The target is a bacterial DUF4911 domain-containing protein.

Target sequence: MENTKQDNKLLHMVIRVPKKESAFTYFTLESNEGLCFYSTLQESMGQGHRDIDITAHITFKEEVEALLKNLEKSIQIEYLLSEIIEDKS

Starting minibinder sequence: DELVDILSRYLGAPAELGEGRPSYEDADGNEINITVIVARAEGRNVAGLIVRRDKDGNFVARILEFDEERERVKQIRRFKAKSFDDLIAVIRSN

Modelled complex:
């Protein structure tokens, strides 16, 4: 057990997947309700890839990362950004 | 495969089907296994069927549609049963 000040932190990732794999990726992220929020970055629309913005409460960081590592067994994933941010406006 | 047949019947048309079995470890160290079936028509993904177990051990199935224009997933149907065989029976009766 480590620091308990995790309540207001979020994992923020941007990943890139081939366009043809985007639906499978979204279905997989949807499979665990409440795990994370995701959306496609608009500038990748119309390209051969999709850049997916993923945000998750810090308590789910390891689960999100494990799911993505598992997906790498079957699809190409490029990690464009991975950071911890504050859950404050 | 019974799940493949279910998605094929939902589509009502020929489609290329793919299957994935993603997994992850939850906060308690339990391995969570998921079955994801994806249907593609004319090279685009149109539907998905996801099966997993909930926290009470029930089998939950979700039939999803993919909105390519909005890059969004919409849940169309949800089924729940205490066993896999019961799940299949419920889906097939609806």
């Amino acid at each position: 057990m480590e620091n308990t000040k995790q309540d207001n932190k979020l994992l923020h990732m941007v990943i890139r997947v081939p366009k043809k794999e985007s639906a499978f990726t979204y279905f997989t992220l949807e499979s665990n309700e409440g795990l994370c929020f995701y959306s496609t970055l608009q500038e990748s629309m119309g390209q051969g890839h999709r850049d997916i913005d993923i945000t998750a409460h810090i308590t789910f960081k390891e689960e999100v990362e494990a799911l993505l590592k598992n997906l790498e067994k079957s699809i190409q994933i490029e990690y464009l950004l991975s950071e911890i941010i504050e859950d404050k406006s | 495969d019974e799940l493949v047949d279910i998605l094929s019947r939902y589509l009502g048309a020929p489609a290329e089907l793919g299957e994935g079995r993603p997994s992850y470890e939850d906060a308690d160290g339990n391995e969570i296994n998921i079955t994801v079936i994806v249907a593609r028509a004319e090279g685009r993904n149109v539907a998905g069927l996801i099966v997993r177990r909930d926290k009470d051990g029930n089998f939950v199935a979700r039939i999803l549609e993919f909105d390519e224009e909005r890059e969004r997933v919409k849940q169309i149907r949800r089924f729940k049963a205490k066993s896999f065989d019961d799940l299949i029976a419920v889906i097939r009766s609806n």

All structures and outcomes here are computed, not measured in an experiment.

## Binder position 52

If we swap in glutamine in place of Arg52, does the binder hold onto the target any differently?

Prediction: Yes, it holds less well than the baseline, the best design so far, which is now the starting sequence. Arg52, on strand 4, hydrogen-bonds to the backbone of target Ser31. The mutant cannot be placed reliably, but glutamine may be too short for that bond.

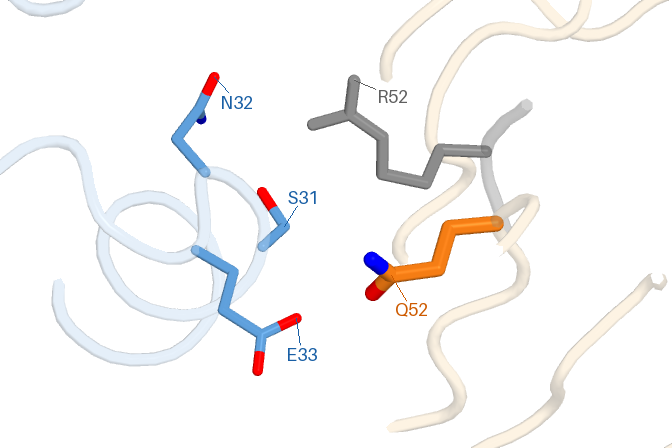
Glutamine (orange) in place of Arg52 (gray), with target Ser31, Asn32 and Glu33 (blue). Throughout, dashed lines are the polar contacts of just the one model drawn; only those that persist from model to model count as bonds in the text.

## Binder position 71

Does tryptophan in place of Glu71 compromise recognition of the target?

Prediction: Yes, recognition suffers. Glu71, on strand 6, forms a salt bridge with target Arg50, hydrogen-bonds to Tyr26 and rests against Tyr26, Thr40 and Met45. The mutant's pose is uncertain; a bulky, neutral ring probably suits this polar network poorly.

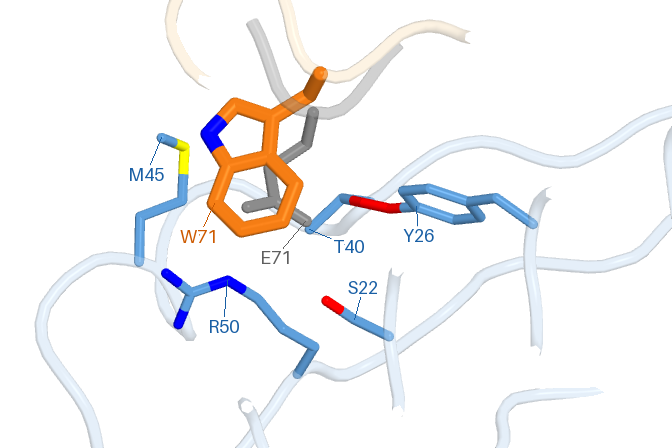
Tryptophan in place of Glu71, with target Tyr26, Thr40, Met45 and Arg50.

## Binder position 71 again

Could arginine in place of Glu71 boost binding?

Prediction: No, it likely reduces binding greatly. No dependable pose emerges, but reversing the charge would plausibly turn attraction to target Arg50 into repulsion.

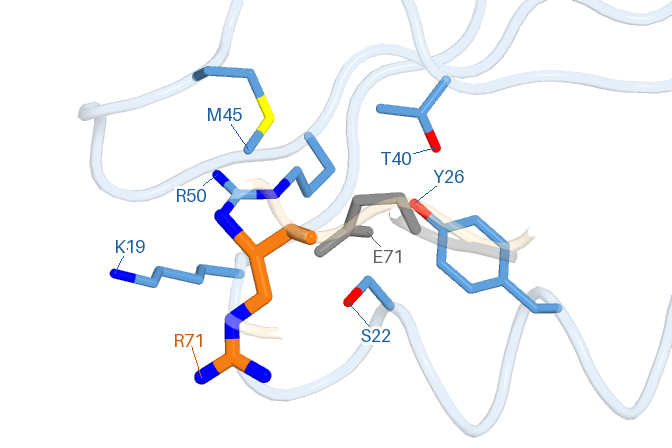
Arginine in place of Glu71, with target Lys19, Tyr26 and Arg50.

## Binder position 33

Suppose we put leucine in place of Asn33. What happens to binding?

Prediction: Probably very little. Neither side chain at this strand 3 position makes lasting contact with the target. Elsewhere, binder Glu19 comes near the like-charged target Glu21, at no evident cost.

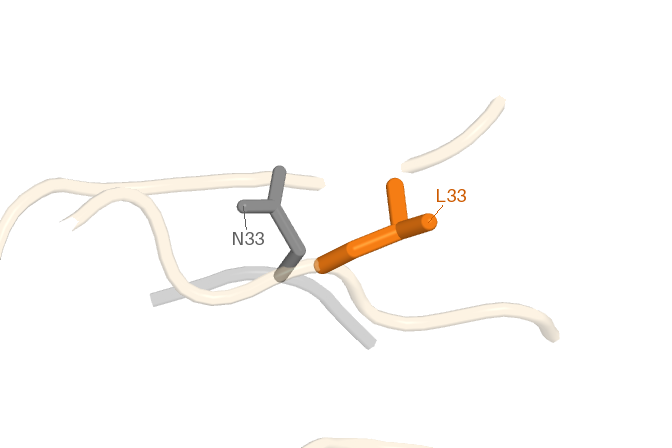
Leucine in place of Asn33, with no target residue near enough to draw.

## Binder position 23

Does the mutant with valine in place of Ser23 retain, exceed or fall short of the baseline's binding?

Prediction: It retains it. Ser23, on strand 2, makes backbone and side-chain hydrogen bonds to target Asn70, which valine only grazes. Binder Tyr24 also loses contact with target Ala66, so these interactions appear dispensable.

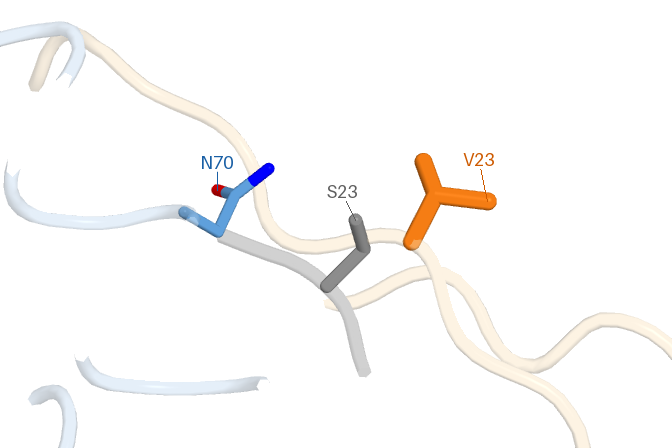
Valine in place of Ser23, with target Asn70.

## Binder position 26

With arginine in place of Asp26, does the binder hold on any differently?

Prediction: Not really. Either residue on strand 2 merely brushes target Glu63, perhaps too lightly for charge to matter.

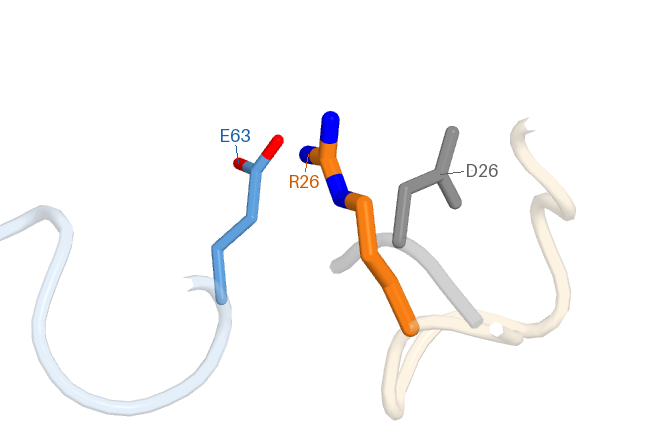
Arginine in place of Asp26, with target Glu63 and the old binder overlaid on the new pose.

## Binder position 36

Does methionine in place of Val36 compromise recognition?

Prediction: No, recognition is about the same. Val36, on strand 3, lies against target Phe24, while methionine also reaches Phe27 and Thr28. The flexible chain seems to fit, but its extra contacts bring no clear gain.

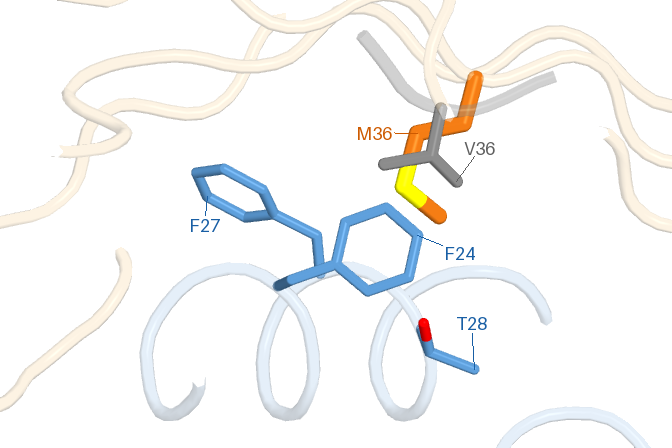
Methionine in place of Val36, with target Phe24, Phe27 and Thr28.

## Binder position 23 again

Could tyrosine in place of Ser23 strengthen binding?

Prediction: No, binding likely stays level. Tyrosine keeps the backbone hydrogen bond to target Asn70 and loses the side-chain one. As with valine, serine's hydroxyl seems unnecessary.

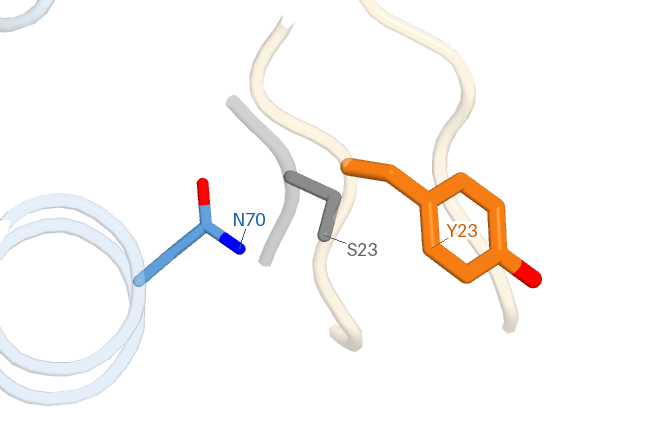
Tyrosine in place of Ser23, with target Asn70.

## Binder position 36 again

Suppose the binder carries phenylalanine in place of Val36. What happens to its binding?

Prediction: It probably weakens. Valine meets target Phe24, whereas this mutant has no trustworthy pose. Since methionine is tolerated, the difficulty may be a rigid ring that cannot bend to fit the target helix.

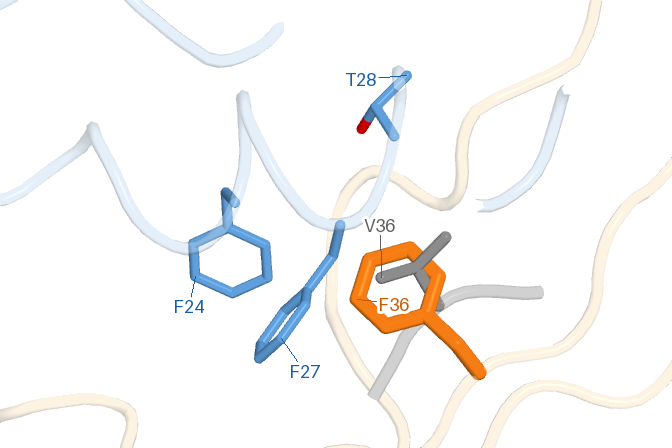
Phenylalanine in place of Val36, with target Phe24, Phe27 and Thr28.

## Back to binder position 71

With isoleucine in place of Glu71, does binding match, exceed or fall short of the baseline?

Prediction: It falls short. The mutant's placement is unresolved, but a hydrocarbon side chain cannot supply glutamate's salt bridge to target Arg50, which may explain the loss.

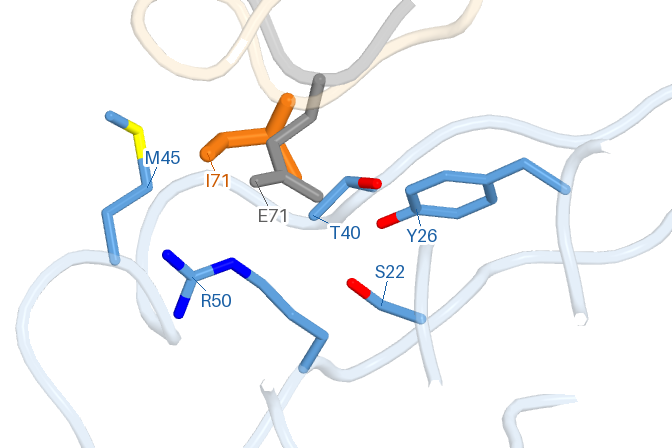
Isoleucine in place of Glu71, with target Tyr26, Thr40, Met45 and Arg50.

## Binder position 22

If we swap in threonine in place of Pro22, does the binder's grip differ?

Prediction: Not really. This loop position loses its contact with target Thr28, and binder Tyr24 parts from target Ala66. Neither contact seems essential. The starting sequence is still the baseline.

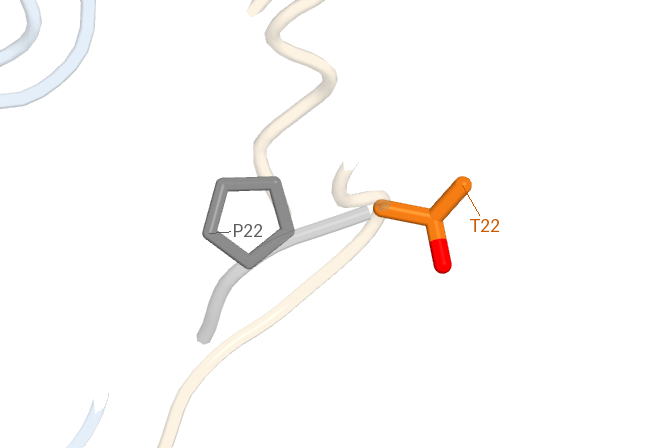
Threonine in place of Pro22, with the old binder overlaid on the new pose and no target residue near enough to draw.

## Binder position 46

Does proline in place of Val46 compromise recognition?

Prediction: No, recognition improves, and this mutant becomes the baseline. Valine has no stable partner on the target, whereas proline settles against target Ala23 and may also stiffen its loop. The gain comes even though binder Glu71 loses its hydrogen bond and packing with target Tyr26.

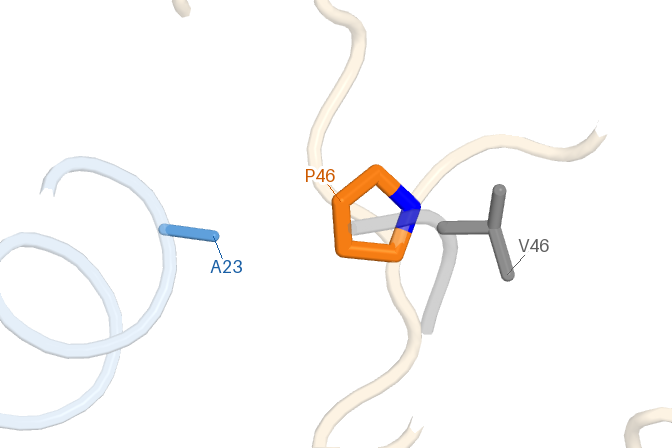
Proline in place of Val46, with target Ala23.

## Binder position 19

Could alanine in place of Glu19 boost binding?

Prediction: No, binding likely stays level. Both residues, on strand 1, only skim target Phe24, so trimming the side chain apparently removes little of value.

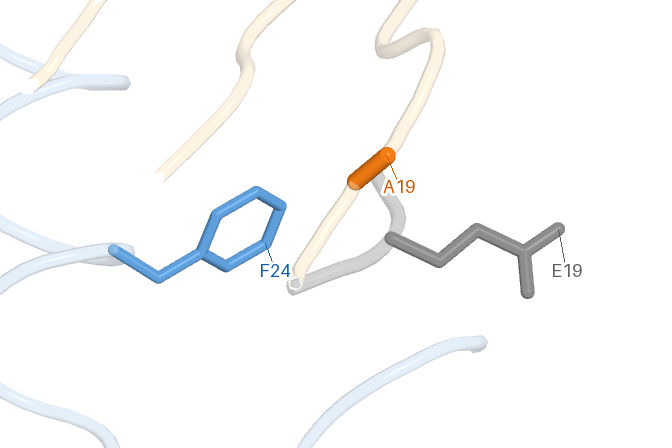
Alanine in place of Glu19, with target Phe24.

## Binder position 82

Suppose we introduce aspartate in place of Lys82. What becomes of binding?

Prediction: It probably hardly shifts. Neither loop residue engages the target consistently. Binder Glu71 gains packing against target Arg50, without apparent benefit.

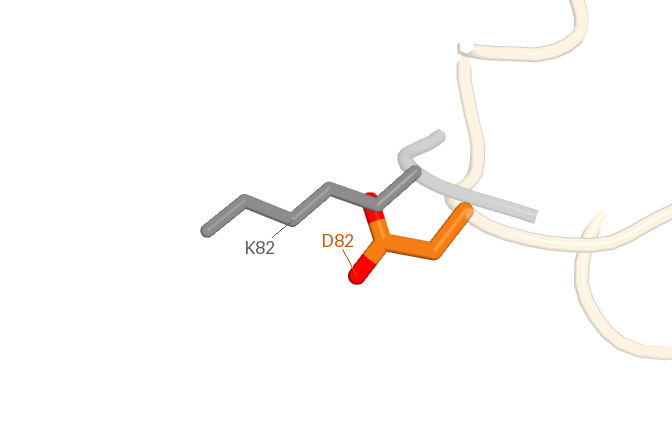
Aspartate in place of Lys82, with no target residue near enough to draw.

## Binder position 18

Does the mutant with threonine in place of Gly18 retain, exceed or fall short of the baseline's binding?

Prediction: It exceeds it, and Thr18 joins Pro46 in the baseline. Neither glycine nor threonine touches the target steadily, so direct contact does not explain this. Threonine favors strands and may stabilize strand 1. Elsewhere, binder Tyr24 gains packing with target Asn32, the backbone of binder Ala27 hydrogen-bonds to target Glu63, and binder Glu71 recovers its hydrogen bond to target Tyr26.

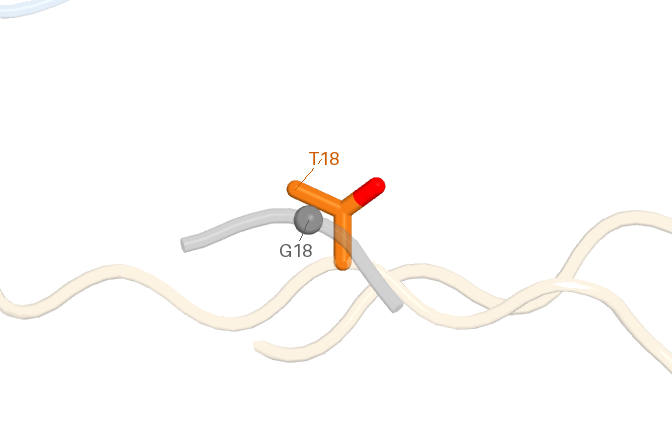
Threonine in place of Gly18, with no target residue near enough to draw.

## Binder position 40

With lysine in place of Arg40, does the binder hold on any differently?

Prediction: No, it holds much as before. Both positive side chains hydrogen-bond from strand 3 to the backbone of target Lys20, so they seem interchangeable. Arg40 stays.

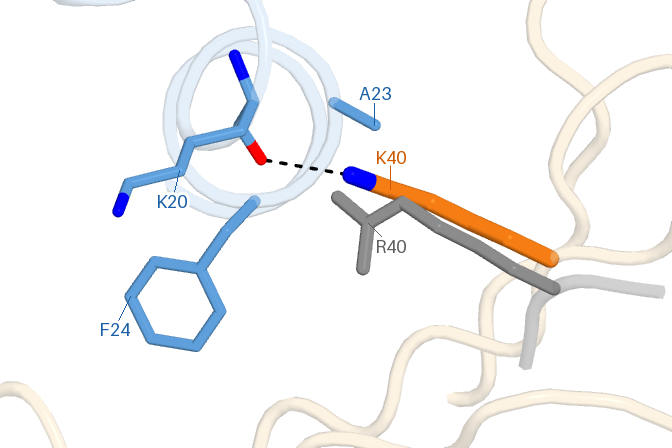
Lysine in place of Arg40, with target Lys20, Ala23 and Phe24.

## Binder position 73

Does methionine in place of Val73 compromise recognition?

Prediction: Yes, it does. Both residues, on strand 6, contact target Tyr26 and Phe27, but methionine trades target Glu30 for Tyr38. Binder Ile50 picks up target Glu30, while binder Ser23 loses a hydrogen bond to target Asn70 and binder Tyr24 loses packing with target Asn32 and Glu63. The longer chain may nudge the whole binder out of position.

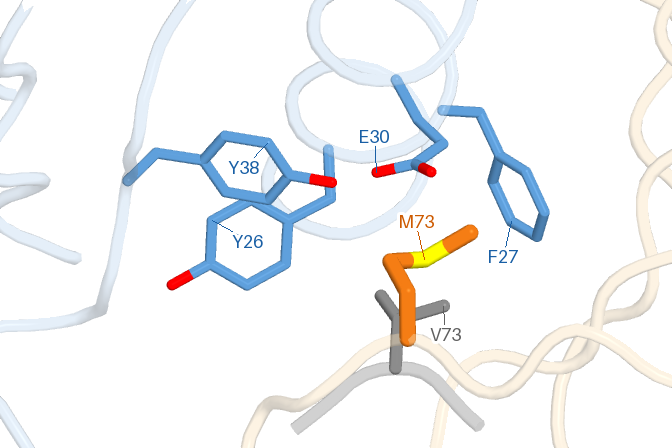
Methionine in place of Val73, with target Tyr26, Phe27, Glu30 and Tyr38.

## Binder position 71 revisited

Could methionine in place of Glu71 tighten binding?

Prediction: No, it likely reduces binding. Methionine still meets target Thr40 and Met45, but loses the hydrogen bond to Tyr26 and both the salt bridge and packing with Arg50. A new contact between binder Ile34 and target Ser31 does not compensate. As with the other replacements here, losing the carboxylate is the likely cause.

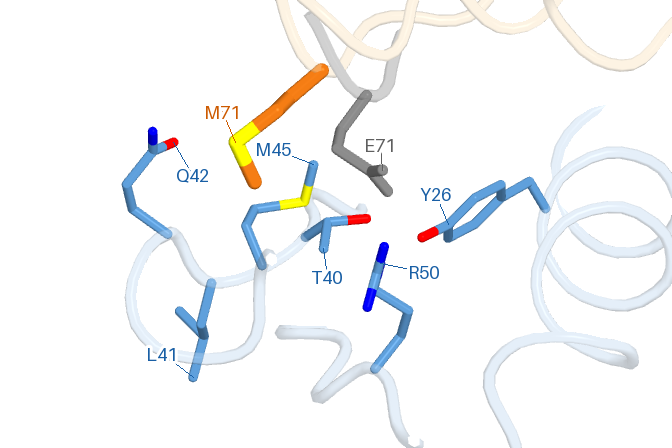
Methionine in place of Glu71, with target Tyr26, Thr40, Met45 and Arg50.

## Binder position 38

Suppose we put alanine in place of Val38. What happens to binding?

Prediction: It likely improves greatly, and the change is kept. Like valine, alanine on strand 3 touches target Phe24 and Phe27, but its smaller size may let the binder seat itself better. Binder Thr18 now reaches target Phe24, and binder Pro22 moves from target Thr28 to Leu67 and Asn70. Binder Ser23 gives up its hydrogen bonds to target Asn70.

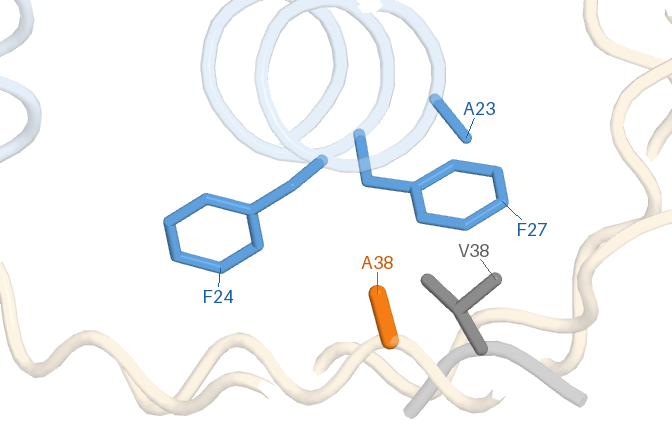
Alanine in place of Val38, with target Ala23, Phe24 and Phe27.

## What does this target want from a binder?

The best design combines Thr18, Ala38 and Pro46, and is predicted to bind far better than the start, with a confidently modelled interface.

Final sequence: DELVDILSRYLGAPAELTEGRPSYEDADGNEINITVIAARAEGRNPAGLIVRRDKDGNFVARILEFDEERERVKQIRRFKAKSFDDLIAVIRSN

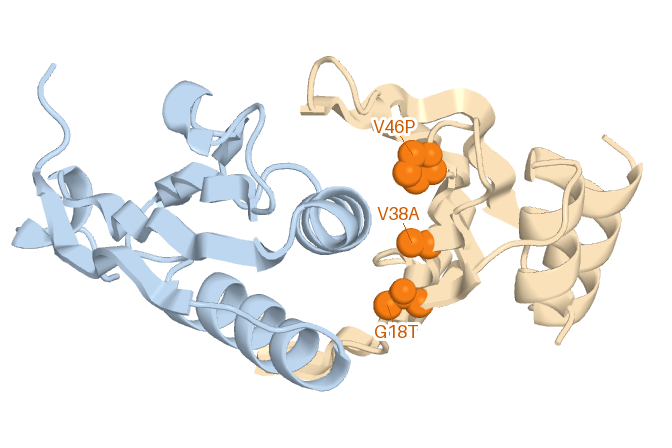
The final complex, with the target pale blue, the binder pale orange and side chains that differ from the start as orange spheres.

The predictions favor a hydrophobic face over the target helix bearing Ala23, Phe24, Tyr26 and Phe27, supplied by binder Val36, Ala38, Pro46, Leu64, Phe66 and Val73. Fit seems to matter more than bulk: alanine is preferred at 38, proline at 46 and valine at 73, while 36 accepts valine or methionine. Threonine at 18 helps at the edge of this patch.

Around that face, they favor polar anchors, especially binder Glu71 against target Arg50 and binder Arg52 at the backbone of target Ser31. The model also pairs binder Arg62 with target Glu30 and Glu33, binder Arg78 with target Glu33, and binder Tyr24 with target Asn32 and the helix around Leu67, though no mutant tests these positions.

The changes tried at binder positions 19, 22, 23, 26, 33, 40 and 82 make little predicted difference. The predictions disfavor phenylalanine at 36, glutamine at 52, methionine at 73 and removing the negative charge at 71, above all by reversing it.